Researcher: The target is a bacterial N-acetyltransferase, with this sequence: MQNSWYTCSAYHRDQLVGFGRLISDGIIHALILDLIILPEYQSQGLGKRILEQLVNKCKTHQIRDIQLFSAKDKAGFYEKSGFTKRPELSPGMELKWFRKD

The starting design is an 86-residue minibinder: SDGEIEFFEMEINMSPKEMGEELESSIARVEALSPKYRRIVRRARRVLRKHKAKGDSLSLEDMMGPMGTNFFPALATLLFILKKNQ

This is the structural model for those sequences.
Amino acid sequence: MQNSWYTCSAYHRDQLVGFGRLISDGIIHALILDLIILPEYQSQGLGKRILEQLVNKCKTHQIRDIQLFSAKDKAGFYEKSGFTKRPELSPGMELKWFRKD
Amino acid sequence: SDGEIEFFEMEINMSPKEMGEELESSIARVEALSPKYRRIVRRARRVLRKHKAKGDSLSLEDMMGPMGTNFFPALATLLFILKKNQ
Repeated sequence: MQNSWYTCSAYHRDQLVGFGRLISDGIIHALILDLIILPEYQSQGLGKRILEQLVNKCKTHQIRDIQLFSAKDKAGFYEKSGFTKRPELSPGMELKWFRKD
Repeated sequence: SDGEIEFFEMEINMSPKEMGEELESSIARVEALSPKYRRIVRRARRVLRKHKAKGDSLSLEDMMGPMGTNFFPALATLLFILKKNQ
């Protein structure tokens, strides 16, 4: 089984102005890894449109568990699109490890 | 209208080595189209050199984070340009 990678990009006159990306097991889980809009193009609905395309891709593949780690102060944006914060007492967890090469 | 924002979707089912080969091929094809893409081509070549220095693998940095990872946005941009000019 191959990993599924999916991107949605937005362009204004060949300039990349927005980008969204996800990974998925292709079965039930997806993780949205990037959702980036250039500052000059923010607050114009591009982020919502890209997010909708990523979510719709998951839905067409019957992927029901879509997760992400929200940037600071962006939870409201995702909540308007149907995402729910994790409970305060059940945080996301991370382990950072640096490869020494 | 200001509805000139164009969207491009890309689904990737290739190995890291195959993705590097696709990036290299796409660079050459876009470069052949027009010198107006010179800056895009130069940026994509930096991404390709970084990828080859990693032995045709993708690191967590290339797969995660903002546009600063550069691999997937670079490939998507070249493919968008090729589609637009087909």

Modeller: All structures and binding effects described here are computed predictions, not laboratory measurements.

Researcher: The first step is M67→E, in the binder's fourth helix. What happens?

Modeller: It is predicted to bind better and becomes the incumbent, the design that further edits build on. Methionine lies against target L16, G18, F19 and I36, while glutamate has no lasting contact. Elsewhere, binder F8 and N13 gain hydrogen bonds to target S9 and S4, and binder M64 meets target I23. Releasing that hydrophobic patch may let the binder settle better overall.

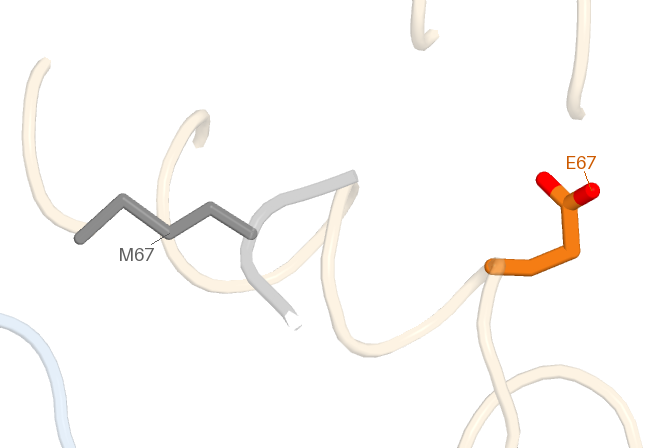
M67→E, with the old binder overlaid on the new pose, the old side chain gray and the new orange; target residues, blue in close-ups, are too distant to appear here. These views use one predicted model apiece and draw its polar contacts as dashes; only those that persist from model to model count as bonds in the text.

Researcher: What about F8→V, in the binder's strand?

Modeller: That is expected to be a much weaker binder. Valine still pairs with the backbone of target S9 and touches target Y11, but another hydrogen bond to S9 disappears, and binder M10 and F72 lose target T7. The phenyl ring may help position its neighbours.

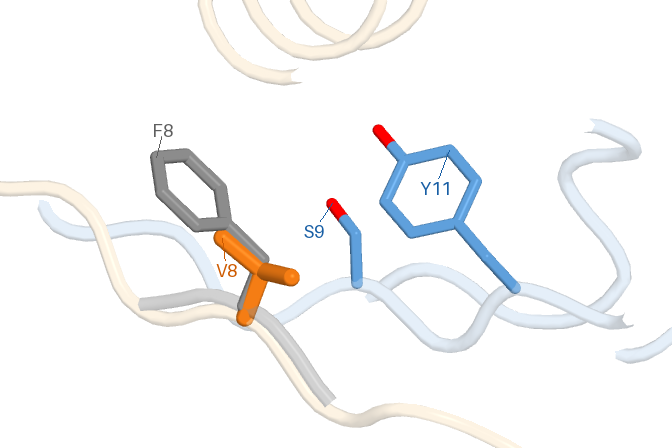
F8→V beside target S9 and Y11.

Researcher: And F8→L?

Modeller: It also underperforms badly in silico. No reliable pose emerges, so there are no new contacts to compare. Taken with valine, it suggests that hydrophobicity alone is insufficient here.

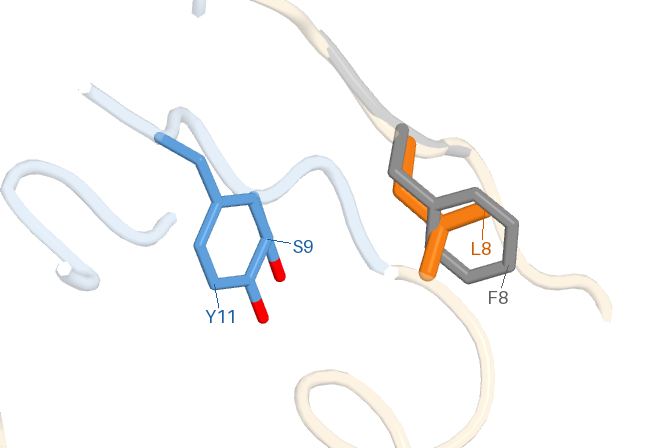
F8→L, shown with target S9 and Y11.

Researcher: How does G68→F in the fourth helix fare?

Modeller: It is predicted to bind worse. Glycine only grazes target R21, whereas phenylalanine reaches target L16, V17, G18, F19, I36 and L38. Meanwhile, binder G65 and T69 lose their hydrogen bonds to R21, and binder M64 leaves target I23. The ring suits the greasy patch chemically, but reaching it seems to displace the surrounding segment.

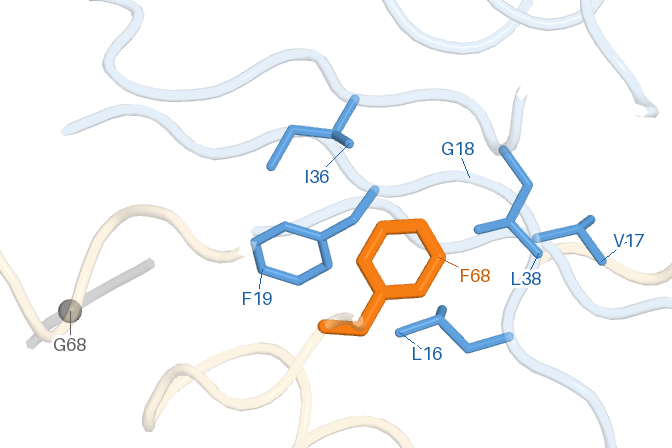
G68→F near target L16, F19, I36 and L38, with the old binder overlaid on the new pose.

Researcher: What does F7→W/F8→Q/F72→L do?

Modeller: Predicted binding is far worse. In the strand, W7 keeps the contacts with target A10, L46, R49 and I50 and adds C8 and S9, while Q8 retains backbone pairing but loses target Y11. In the fourth helix, L72 gives up the ring's close fit against target W5, T7, F19 and R21. Lost aromatic packing is a plausible cause, though no single edit can be blamed.

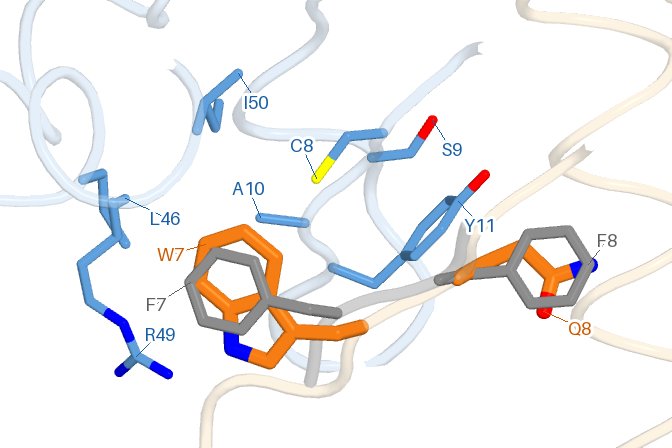
F7→W/F8→Q among target residues including S9, A10, Y11, L46 and I50.

Researcher: Next is F8→V/M19→W/A76→Q.

Modeller: This underperforms the incumbent by a wide margin in silico, without a dependable pose. Beforehand, M19 in the first helix only brushes target W5, and A76 in the fourth skims target T7, S9 and Y11. Since F8→V is damaging alone, we learn little about the other two edits.

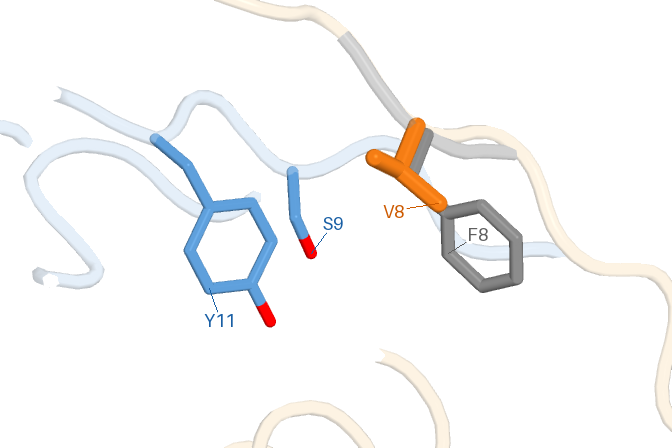
The F8→V edit of this step, with target S9 and Y11.

Researcher: And the loop edit M14→Q?

Modeller: Predicted binding is about the same, so the incumbent stays. Either side chain hardly reaches target Q2, which may explain the tolerance, although binder F8 loses a hydrogen bond to target S9.

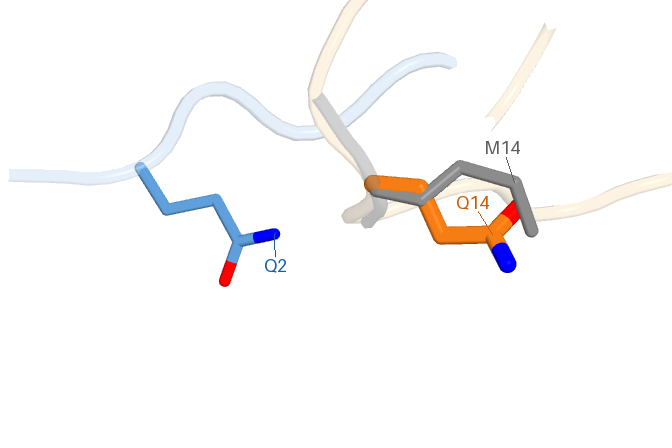
M14→Q near target Q2.

Researcher: What comes of F80→Y, in the fourth helix?

Modeller: It ties in silico and is not kept. Both rings rest against target Y11, and the added hydroxyl finds no new partner.

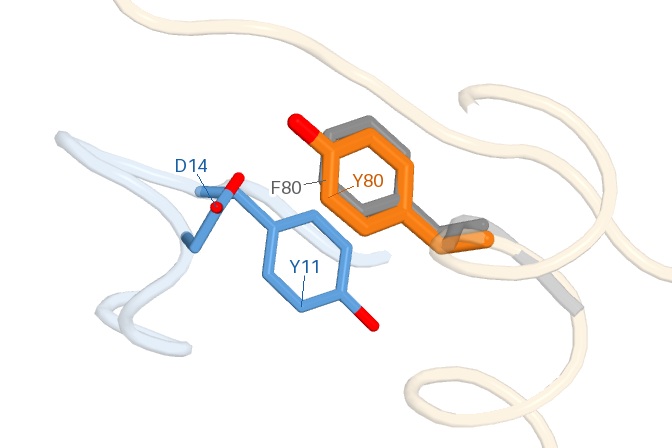
F80→Y with target Y11 and D14.

Researcher: How about L33→I/L60→E/P73→M?

Modeller: It is expected to be a much stronger binder, and all three edits join M67→E in the incumbent. Position 33, in the first helix, stays off the interface. In the third helix, E60 gives up leucine's contact with target W5. In the fourth, M73 keeps proline's contact with target F19 and adds L16, while binder T69 also settles against F19. A longer, flexible hydrophobic side chain may cover this surface better, and removing proline may relax the helix, but the credit belongs to the set.

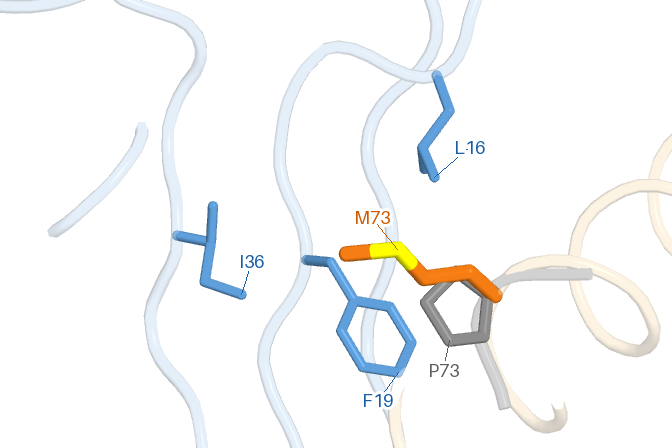
P73→M beside target L16, F19 and I36.

Researcher: What happens with I5→V/F8→W/M63→T?

Modeller: It is predicted to bind far worse. Loop residue I5 nestles against target H12, Y41 and L46, whereas the shorter valine meets only A10. Binder W8 keeps the strand pairing and touches target Y11 but loses the additional bond to S9. In the third helix, T63 preserves methionine's contacts with target W5 and R21. Binder E9 also loses its salt bridge to target K57, and binder M64 and T69 lose some packing. Altered sizes at positions 5 and 8 may shift the fit, though the effects cannot be separated.

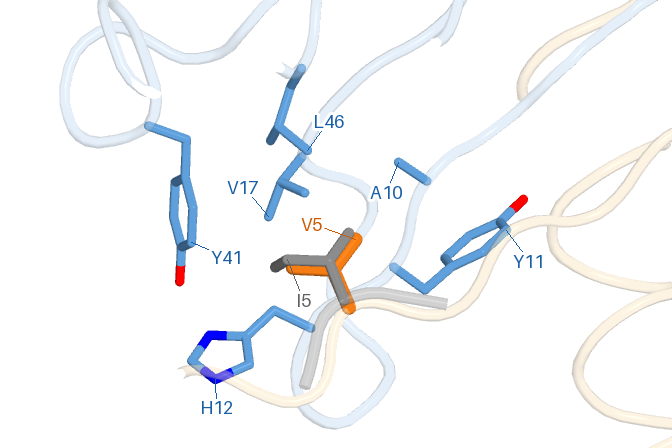
I5→V among target residues including A10, H12, Y41 and L46.

Researcher: And E6→G/L79→K/F80→Y?

Modeller: Expected binding hardly changes, and the incumbent stands. Strand position 6 bonds to target Y11 through its backbone, which glycine can also do. In the fourth helix, position 79 has no persistent contact either way, and Y80 maintains the ring contact with target Y11.

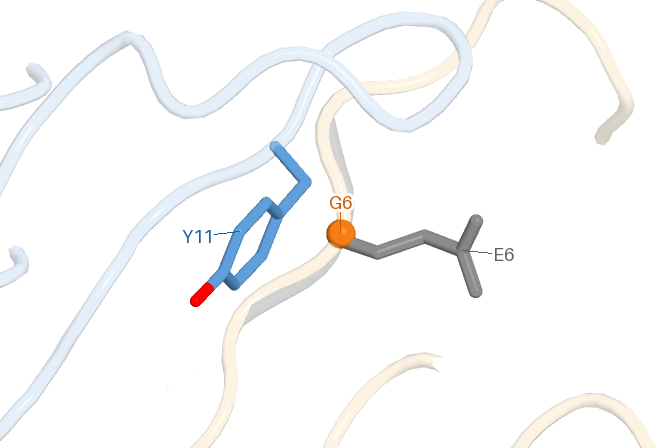
E6→G opposite target Y11.

Researcher: What is the result of E11→Y/F80→L/K84→M?

Modeller: A much weaker binder is expected. On the binder's strand, the new tyrosine touches target S4, Y6, K57 and H61, trading glutamate's hydrogen bond to H61 for one to S4. In the fourth helix, L80 still meets target Y11, but neutral M84 cannot keep lysine's salt bridge to target D14. Binder E9 also switches from target K57 to Y6. The lost charge pairs may outweigh the added packing, though no edit is isolated.

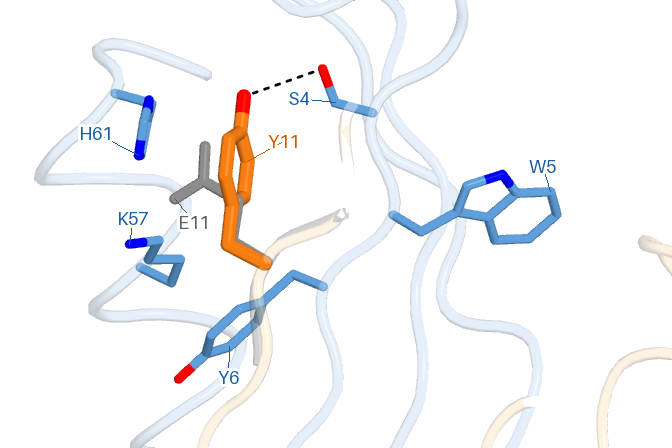
E11→Y with target S4, W5, Y6, K57 and H61.

Researcher: How does I40→T in the second helix do?

Modeller: It performs about equally in silico and is left out. Isoleucine scarcely reaches target D14 and threonine makes no stable contact, so the position appears peripheral.

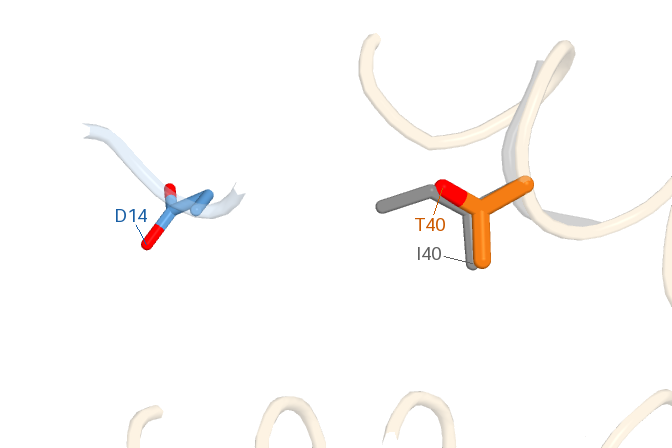
I40→T near target D14.

Researcher: And D2→E, in the opening loop?

Modeller: No real change in binding is predicted, so D2 stays. Its hydrogen bond with target H12 gives way to a glancing contact with target R13, suggesting that this bond contributes little.

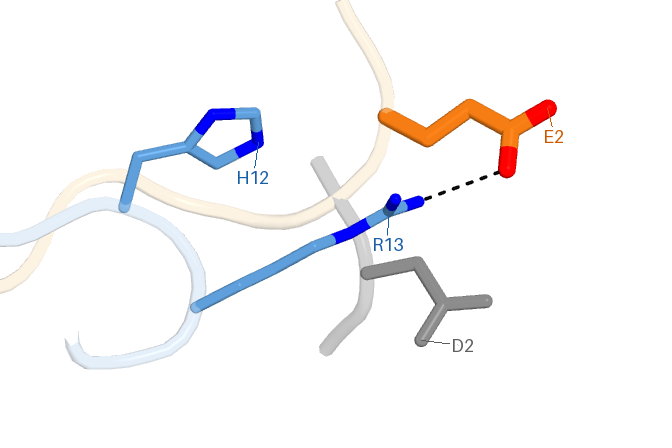
D2→E near target H12 and R13, with the old binder overlaid on the new pose.

Researcher: What about S15→T, in the loop after the strand?

Modeller: It matches the incumbent in silico and is not adopted. Both small polar residues merely brush target Q2. Binder M19 gains contact with target W5, without evident benefit.

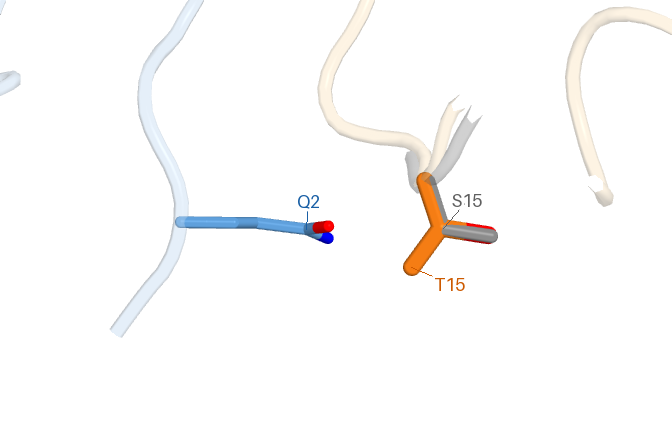
S15→T beside target Q2.

Researcher: Next is M14→N/M64→Y/F72→Y.

Modeller: That underperforms heavily in silico. Loop position 14 loses only a faint contact with target Q2. In the third helix, Y64 keeps target W5 and I23 but loses L33, and in the fourth, Y72 keeps target W5 and R21 but loses T7 and F19. The larger, more polar tyrosines may fit this face poorly, although neither is tested alone.

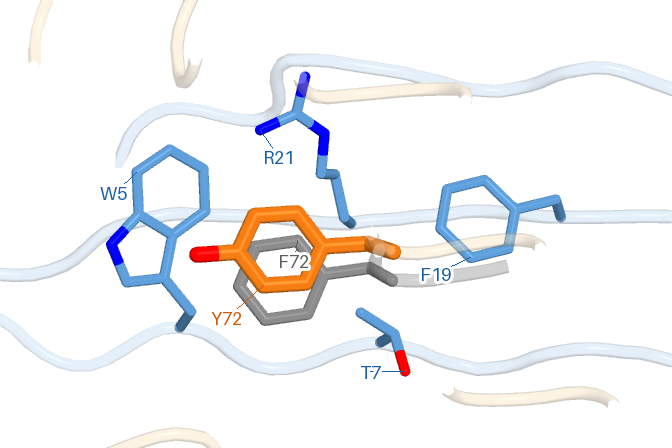
F72→Y with target W5, T7, F19 and R21.

Researcher: What does E60→L/E67→M/M73→P do?

Modeller: It is predicted to bind much worse. These reversions leave only L33→I from the accepted edits, so that edit alone cannot deliver the gain. Binder L60 makes no lasting contact, P73 keeps target F19 but loses L16, and M67 returns to the patch around target L16, F19 and I36. Along the binder's strand, E11 replaces E9 as the partner of target K57 and loses its bond to target H61. Filling the patch from position 67 may again favor a poorer overall fit.

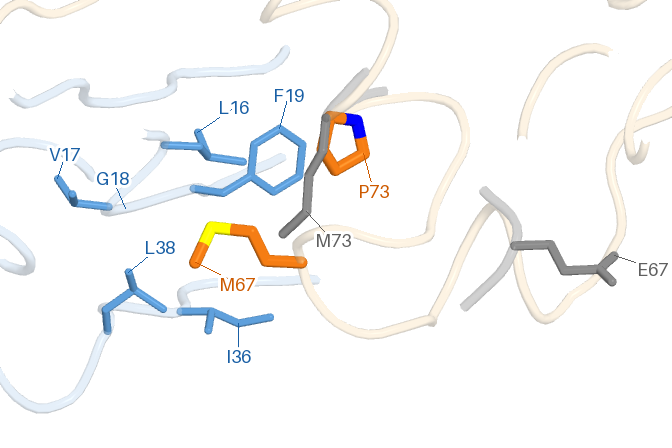
E67→M/M73→P near target L16, F19, I36 and L38, with the old binder overlaid on the new pose.

Researcher: Which design is best overall?

Modeller: The one carrying L33→I/L60→E/M67→E/P73→M. It is predicted to bind far better than the start, with a confidently modelled interface: SDGEIEFFEMEINMSPKEMGEELESSIARVEAISPKYRRIVRRARRVLRKHKAKGDSLSEEDMMGPEGTNFFMALATLLFILKKNQ

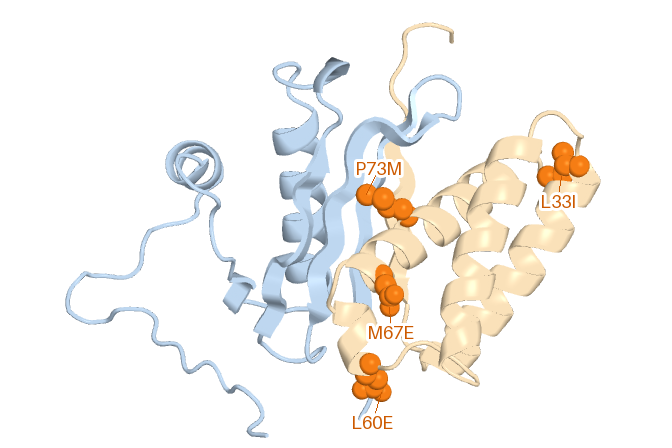
The final complex, with the target pale blue, the binder pale orange and side chains that differ from the start as orange spheres.

Researcher: So what does this target want from a binder?

Modeller: The predictions favor a strand whose positions 6, 8, 10 and 12 pair with the backbone of target Y11, S9, T7 and W5, with phenylalanine preferred at 8. Hydrophobic I5 and F7 on the binder cover the area around target L46. Binder E9 and K84 supply opposite charges for target K57 and D14, and binder E11 hydrogen-bonds to target H61.

From the binder's helices, they favor nonpolar M63, M64, F72 and M73 across target W5, I23, F19 and L16, and phenylalanine or tyrosine at 80 against target Y11. Binder G65 and T69 should remain able to hydrogen-bond with target R21.

They argue against smaller aliphatic residues at binder position 8 and large hydrophobic ones at 67 or 68, where glutamate and glycine do better. More tentatively, since those edits come in groups, they discourage shortening I5, replacing M64 or F72, and breaking the salt bridges. Extra local contact is not favored when it comes at the expense of the wider interface.